# One Helical Minibinder on a PD-(D/E)XK Endonuclease Domain

## The target and the starting design

The target is a PD-(D/E)XK endonuclease domain-containing protein from the Terrabacteria group. Everything reported here, structures and outcomes alike, comes from model predictions; none of it was measured in a laboratory.

Target sequence: MKIKPYERKIIVEFLSNELCMSDKEISGIFDVTRSSITHYRKYHGIKKPLSIGRRGELICVNRLRKLGFTVDDMNIDDPSMPYDLLIDGKIKVEIKTSTINKNDDFSFTFSNAKKNGCRLNERVVELENGRTVKKYSYFADYFVLVGIELDEINFWVIPTDYYPVGTQSITLKPNSKSVFKNNFGLLKED

Starting design, an 88-residue minibinder: DDDDARTERLLRRLWRRYAAVTGLSPDDDDDDDDSAPFDPSVLLSYLDPDSPEARELRAMMRAAPGRPFTRAEQKAAFFILISFLLRQ

Predicted complex (target, then binder):
Amino acid sequence: MKIKPYERKIIVEFLSNELCMSDKEISGIFDVTRSSITHYRKYHGIKKPLSIGRRGELICVNRLRKLGFTVDDMNIDDPSMPYDLLIDGKIKVEIKTSTINKNDDFSFTFSNAKKNGCRLNERVVELENGRTVKKYSYFADYFVLVGIELDEINFWVIPTDYYPVGTQSITLKPNSKSVFKNNFGLLKED
Amino acid sequence: DDDDARTERLLRRLWRRYAAVTGLSPDDDDDDDDSAPFDPSVLLSYLDPDSPEARELRAMMRAAPGRPFTRAEQKAAFFILISFLLRQ
Repeated sequence: MKIKPYERKIIVEFLSNELCMSDKEISGIFDVTRSSITHYRKYHGIKKPLSIGRRGELICVNRLRKLGFTVDDMNIDDPSMPYDLLIDGKIKVEIKTSTINKNDDFSFTFSNAKKNGCRLNERVVELENGRTVKKYSYFADYFVLVGIELDEINFWVIPTDYYPVGTQSITLKPNSKSVFKNNFGLLKED
Repeated sequence: DDDDARTERLLRRLWRRYAAVTGLSPDDDDDDDDSAPFDPSVLLSYLDPDSPEARELRAMMRAAPGRPFTRAEQKAAFFILISFLLRQ
């Protein structure tokens, strides 16, 4: 390639906006540093990419709607709600999003740092290390864990009471056998 | 040619990403009944309107008046755009 595509505003905008790619993912396409993409974006006034969490939410909404679910996105409709999605008017879903790491794993974090502060949730556990964890089963029926790779989006549908209260994080491999992988049928159960 | 093979692999990977982001599943083979249809005008907005690629995409859109693009048409439109963007 003679031209460095990241130097073209339009291709960076397309990859960012339409493919929901982070600066890190774009940099990997063009074999440059992430900071090269970030500086280019700032110099040309290109909008910041959506946060990883918001990207996972939108991807999940799109997938569920394509599967025929009615999906209310609480991050738009009522951001005060303690869950992210309402499915078919009744099933409450919390979304956690991760990108593939150097160990070819997704790490999903349930805890918050002390300085981020647990803002006014009634049902939060404070751990000995100072971090907090929501009691997610009080607020939602299922997690949908979204693992983002360049050319594949991984989903796990897991009951919020599956993990012990206070679990800080979990790690999943894209190719691991799991009864939860792509098991959107759990969201149709009474 | 190694460069052509690498470019083809990249195009396939980017198409898979685009399909996944728009809610398509690798397991979907023939069902396009959804609430979030493919909109080729979004892709057209990224092309130089005087380019051969923009003319080709508009011709595809005229050939499908009032109906959604098939999966094959969506993929072809995507490859037109990405090949244009990467060649520049």

In the modelled complex, the binder's helix 1 lies along the target with a mixed face. L14, R17, Y18 and V21 gather around target L19, R17 also pairs with target E25, and R13 and R16 pair with target D151. Helices 2 and 4 bring L43, Y46, F78, L81, I82 and L85 around target F14. The loop after helix 1 runs near target K66.

Each candidate below is compared with the template, the best design so far. A candidate replaces the template only if it is predicted to be better.

## The loop after helix 1, and the helix end before it

Does D31->E sacrifice binding strength?

Result: No, predicted strength is preserved, and the template stays. D31 sits in the loop without lasting contact with the target, and E31 is the same. The replacement keeps the negative charge and adds only a little length, which probably explains the quiet outcome.

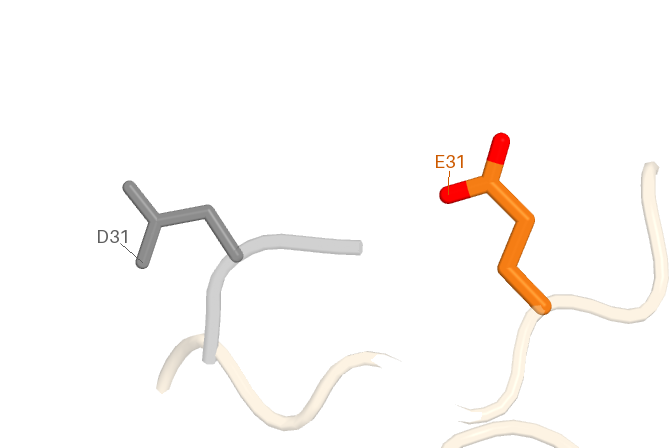
Close-up of D31->E, old side chain gray and new one orange, with the old binder laid onto the new pose and no target residue near enough to draw. The close-ups each come from a single predicted structure, whose polar contacts are dashed; the text counts only contacts that most of the models share.

Is the P37->N variant a weaker or stronger partner for the target?

Result: Apparently neither, by prediction; the template is kept. P37, also in the loop, has no lasting contact, while N37 just reaches target K66. Elsewhere, R16 gains a salt bridge with target E152 and F78 loses its contact with L19. The modelled changes may simply offset one another.

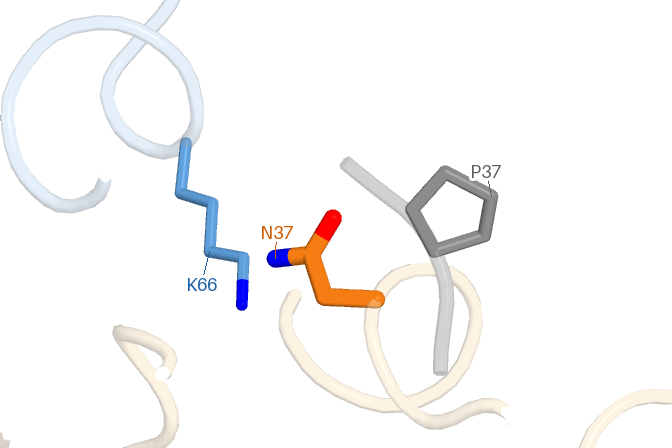
Close-up of P37->N with target K66.

Would T22->Q hurt how this binder sticks to the target?

Result: No, it is predicted to help, and Q22 joins the template. T22, near the end of helix 1, lightly touches target N62. Q22 still does, and also reaches E18. The longer polar side chain plausibly suits these polar neighbors, though both contacts are slight.

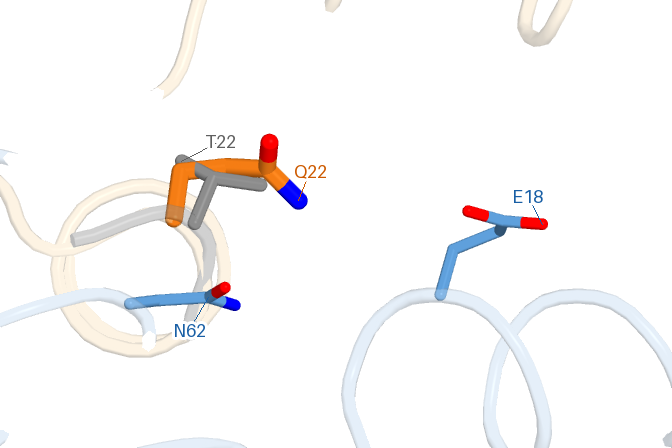
Close-up of T22->Q with target E18 and N62.

## Helix 4 and the helix 1 core

Weaker or stronger: the binder with S25->E/D32->Q/L85->W/Q88->E?

Result: Weaker, by prediction, so the template stands. E25 gains a salt bridge with target R63, and Q32 is as free of contact as D32 was. On helix 4, L85 touches I10, I11 and F14, but W85 loses I10. At the chain end, Q88's contact with R8, including a backbone hydrogen bond, gives way to a faint touch on K4. I82 also leaves F14. The new charge pair evidently does not make up for the rest, but no single replacement can be blamed.

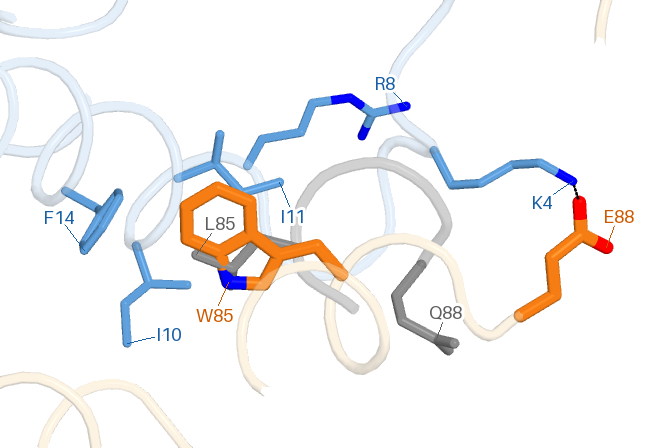
Close-up of L85->W/Q88->E with target K4, R8, I10, I11 and F14.

Choose one label for S35->Q/L81->Y/L86->Y/R87->Y: beneficial, detrimental, or neutral.

Result: Detrimental, with a large predicted loss; the template is unchanged. Y81 stays on target F14, but Y86 trades I11 and F30 for M1, and Y87 loses R87's light touch on M1. Q35 brushes K66 just as S35 did. Unedited L85 also loses I10 and F14. Tyrosine is bulkier and more polar than leucine, so it may fit this greasy patch poorly.

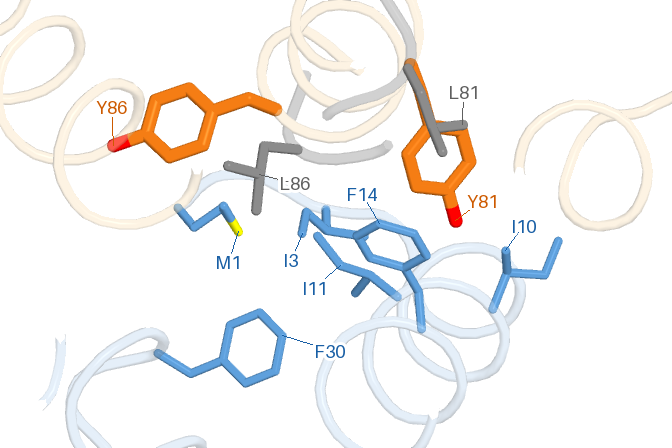
Close-up of L81->Y/L86->Y with target M1, I3, I10, I11, F14 and F30.

Does R17->V/V21->H/I82->W/Q88->Y sacrifice binding strength?

Result: Yes, much of the predicted strength is sacrificed, and the template remains. R17, mid-helix 1, forms a salt bridge with target E25 and hydrogen bonds to the backbone of L19, C20, E149 and L150. V17 keeps only nonpolar contact and touches D151. H21 loses L19 but keeps its backbone hydrogen bond to N62. W82 touches more of the target than I82 did, and Y88 only grazes R8. Losing arginine's charge and hydrogen bonds is a likely contributor, though the replacements came together.

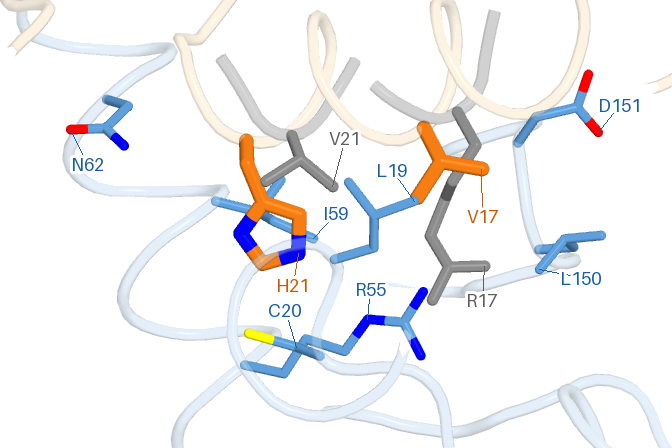
Close-up of R17->V/V21->H with target L19, C20, R55, I59, N62, L150 and D151.

Is the T7->N/F78->W/L81->V/L85->S variant a weaker or stronger partner for the target?

Result: Much weaker, it appears from the prediction; the template holds. N7 still lightly touches M1 and adds K2. W78 and V81 both stay on F14. S85 keeps I11 but loses I10 and F14. Serine is small and polar, so it probably fills this greasy site poorly, but the other replacements may matter too.

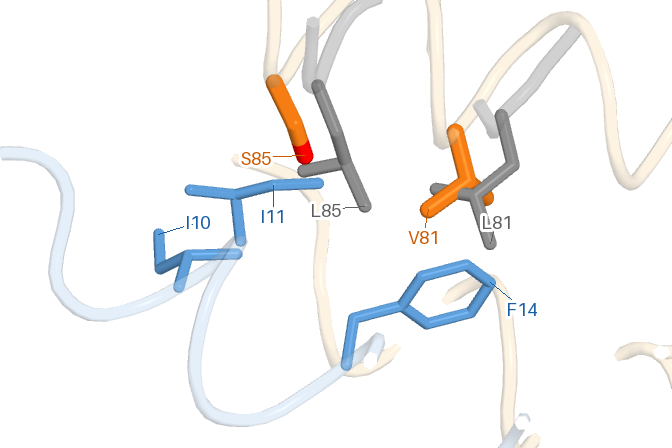
Close-up of L81->V/L85->S with target I10, I11 and F14.

## Helix 1, helix 2 and the F14 patch

Would L14->I/V21->S/D33->S/F78->L hurt how this binder sticks to the target?

Result: Yes, it's predicted to hurt badly, and the template stays. In the template, L14 touches L19; V21 touches L19, C20 and I59; D33 forms a salt bridge with K66; and F78 meets F14. The model does not place this candidate reliably, so its new contacts cannot be read. S21 and S33 do give up a greasy side chain and a charge, a possible but unproven cause.

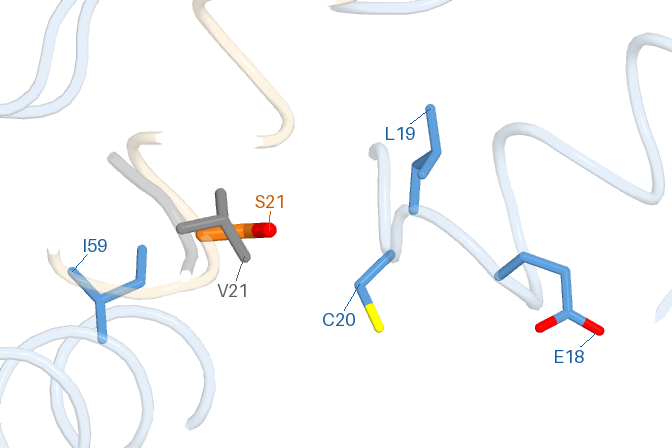
Close-up of V21->S with target E18, L19, C20 and I59.

Weaker or stronger: the binder with R16->L/V42->I/Y46->V/F78->L?

Result: Far weaker, by prediction; nothing is carried forward. L16 still touches D151 but loses the hydrogen bond to its backbone. On helix 2, Y46 touches I10 and F14 and hydrogen-bonds to E18; V46 touches only I10 and I11. I42 loses a faint contact with E18, while L78 remains on F14. Valine lacks tyrosine's ring and hydroxyl, which may account for part of the loss.

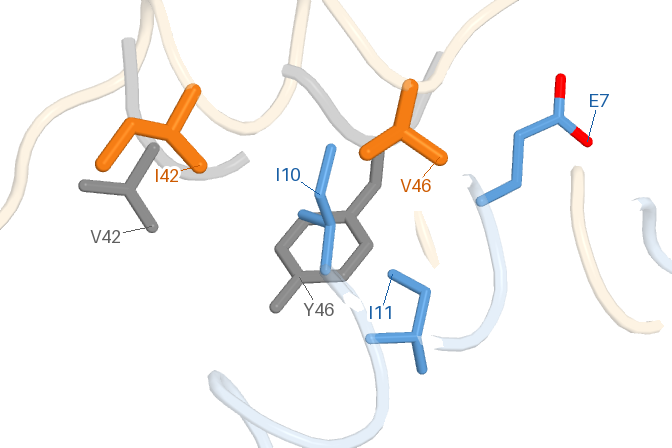
Close-up of V42->I/Y46->V with target E7, I10 and I11, the old binder laid onto the new pose.

Choose one label for L24->M: beneficial, detrimental, or neutral.

Result: Neutral, by prediction, and the template keeps L24. This loop residue rests against the target's K66; M24 touches K66 and R63 only lightly. Both side chains are nonpolar and similar in size, which probably makes the swap easy to tolerate.

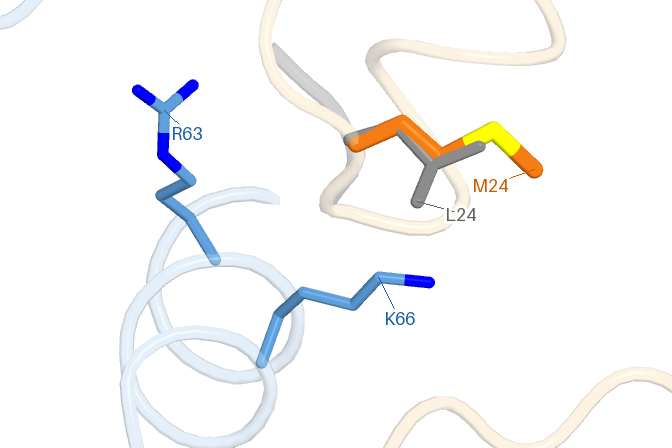
Close-up of L24->M with target R63 and K66.

Does D2->E sacrifice binding strength?

Result: No, predicted strength is preserved; the template does not change. Neither D2 nor E2, at the start of helix 1, has lasting contact with the target. T7 gains M1 and R16 gains a salt bridge with E152, yet the prediction hardly moves.

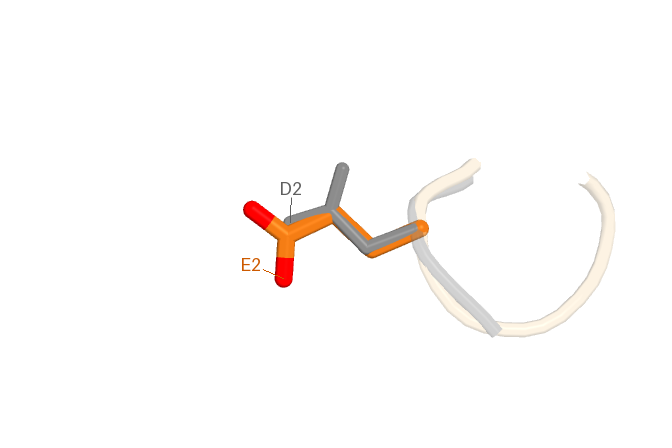
Close-up of D2->E, with no target residue near enough to draw.

Is the L10->F/R13->K/L43->Y/Y46->F variant a weaker or stronger partner for the target?

Result: Much weaker, it appears from the prediction, so the template stays. F10 remains on I29 and Y43 on F14. K13 still touches D151 but loses R13's salt bridge with it and the contact with L150. F46 keeps I10 and F14 but loses E18. Phenylalanine has no hydroxyl, so it cannot replace tyrosine's hydrogen bond; how much that alone costs is unresolved.

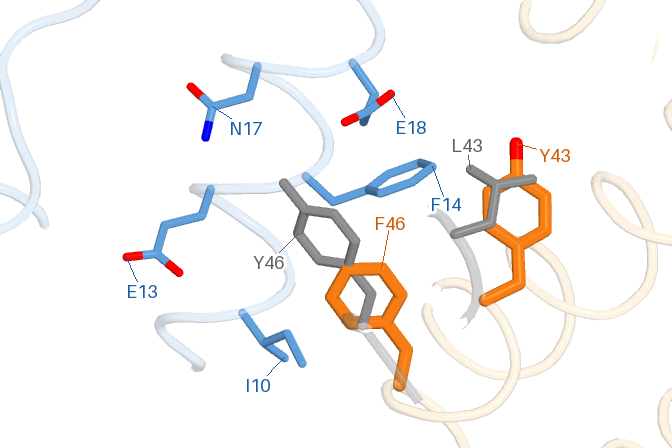
Close-up of L43->Y/Y46->F with target I10, E13, F14, N17 and E18.

## From the F14 patch to the loop near K66

Would L81->F hurt how this binder sticks to the target?

Result: Yes, it's predicted to hurt, and L81 stays in the template. Both L81 and F81 touch target F14, and S35 even gains a hydrogen bond to K66. The contacts therefore do not explain the loss. Phenylalanine's larger ring may fit less well here.

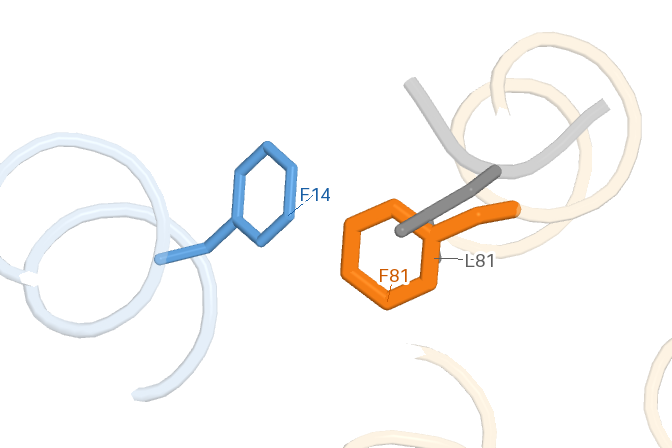
Close-up of L81->F with target F14.

Weaker or stronger: the binder with V21->F/Q22->H/L81->F/L85->V?

Result: Far weaker, by prediction; the template is retained. F21 loses L19 but keeps C20, I59 and the backbone hydrogen bond to N62. H22 hydrogen-bonds to the backbone of E18. F81 adds I10, while V85 loses I10 and F14. Y46 also loses its hydrogen bond to E18. Larger side chains at 21 and 81 may disturb the fit, but their shares cannot be separated.

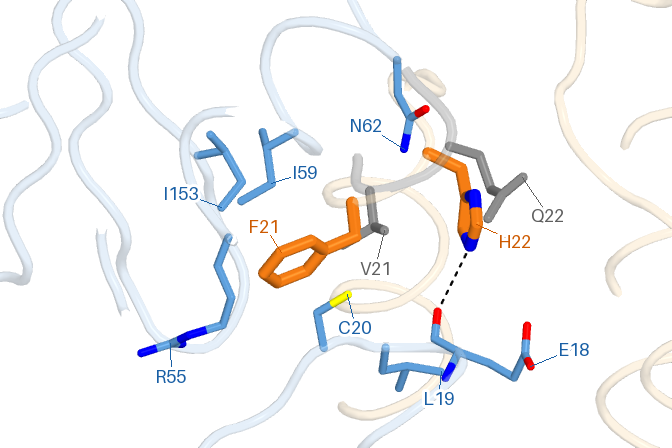
Close-up of V21->F/Q22->H with target E18, L19, C20, R55, I59, N62 and I153.

Choose one label for D33->E: beneficial, detrimental, or neutral.

Result: Neutral, by prediction, and D33 remains. D33 forms a salt bridge with target K66, whereas E33 settles on no lasting contact. The negative charge is still there, which may soften the change; in any case, this one salt bridge seems to count for little.

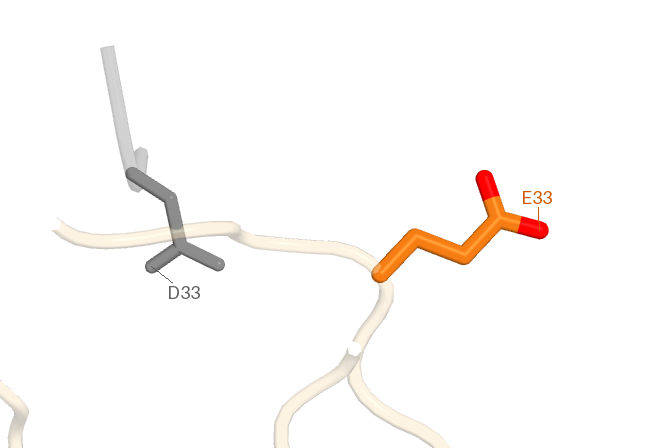
Close-up of D33->E, the old binder laid onto the new pose, with no target residue near enough to draw.

Does D3->E/D33->E/Y46->I/L81->Y sacrifice binding strength?

Result: Yes, a large share of predicted strength is sacrificed; the template stands. E3, like D3, lacks lasting contact, and E33 again loses K66. I46 loses all of Y46's contacts with I10, F14 and E18. Y81 stays on F14, but L43 leaves it. Since D33->E alone is neutral, suspicion falls on 46 and 81, where isoleucine lacks a ring and hydroxyl and tyrosine adds bulk.

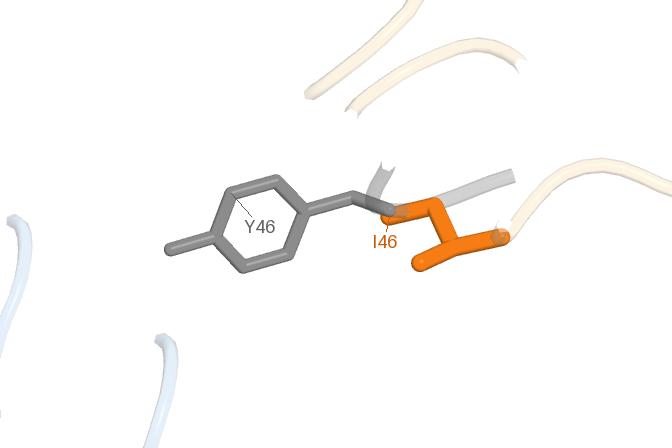
Close-up of Y46->I, the old binder laid onto the new pose, with no target residue near enough to draw.

Is the L14->M/R16->S/Y18->F/L24->I variant a weaker or stronger partner for the target?

Result: Weaker, it appears from the prediction, and the template is kept. M14 swaps a firm contact with L19 for light ones with L15, L19 and I29. S16 still touches D151 but loses the hydrogen bond to its backbone. F18 keeps L19 but not E18, and I24 only grazes K66. Serine is too short and uncharged to stand in for arginine, one plausible factor among four.

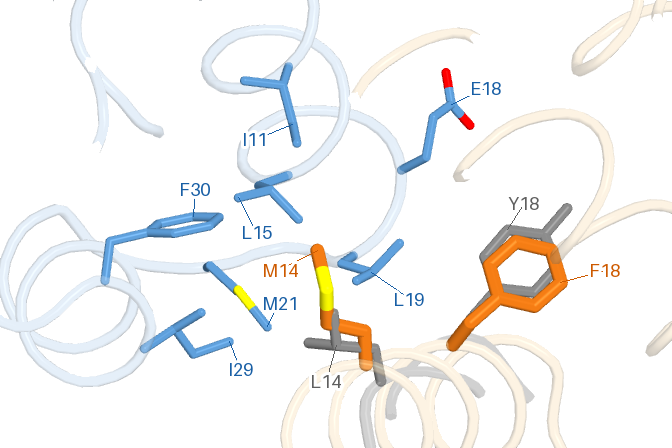
Close-up of L14->M/Y18->F with target I11, L15, E18, L19, M21, I29 and F30.

Would A36->P/P37->N/V42->A/L81->V hurt how this binder sticks to the target?

Result: No, it is predicted to help, and all four replacements enter the template. P36 keeps A36's contact with K66. N37 now touches N62 and hydrogen-bonds to its backbone. A42 still brushes E18, and V81 still meets F14. D34 gains a backbone hydrogen bond to K66, and R16 a salt bridge with E152. Asparagine's polar side chain suits the new hydrogen bond, but P37->N alone was neutral in the earlier template, so the gain belongs to the group.

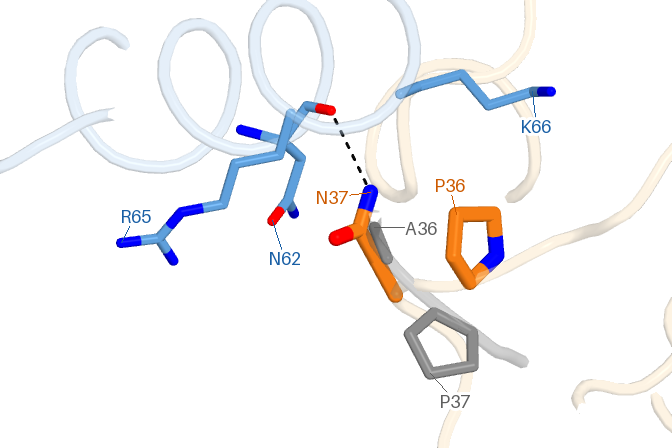
Close-up of A36->P/P37->N with target N62, R65 and K66.

This last candidate is the best design overall, predicted to be far better than the start. It carries T22->Q, A36->P, P37->N, V42->A and L81->V.

Final design: DDDDARTERLLRRLWRRYAAVQGLSPDDDDDDDDSPNFDPSALLSYLDPDSPEARELRAMMRAAPGRPFTRAEQKAAFFIVISFLLRQ

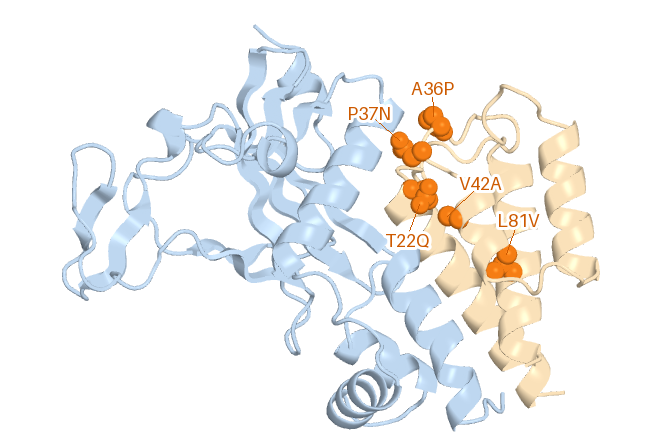
The whole final complex, target pale blue and binder pale orange, with side chains that differ from the start shown as orange spheres.

## What this target wants from a binder

The predictions favor a greasy cluster around target F14: leucine at 43 and 85, phenylalanine at 78 and isoleucine at 82. Position 81 accepts leucine or, in the final combination, valine; phenylalanine there is predicted to hurt on its own, and tyrosine appears only in losing groups. Serine, valine and tryptophan at 85 also appear only in losing groups.

At 46, tyrosine offers both a ring for F14 and a hydrogen bond to E18. Every design without it is predicted to be far worse, always alongside other replacements. On helix 1, the favored pattern is arginine at 13, 16 and 17, facing target D151, E152 and E25, with leucine at 14 and valine at 21 near L19. Replacements at these positions were never tested alone, so their individual weight is uncertain.

Glutamine at 22 is the clearest single gain. Around N62 and K66, the final loop with P36 and N37 is favored as part of a group. Conservative swaps at 2, 31 and 33 change little, so effort is better spent elsewhere. Above all, the predictions advise against judging a replacement by contact alone: F81 still touches F14, yet it is expected to weaken binding.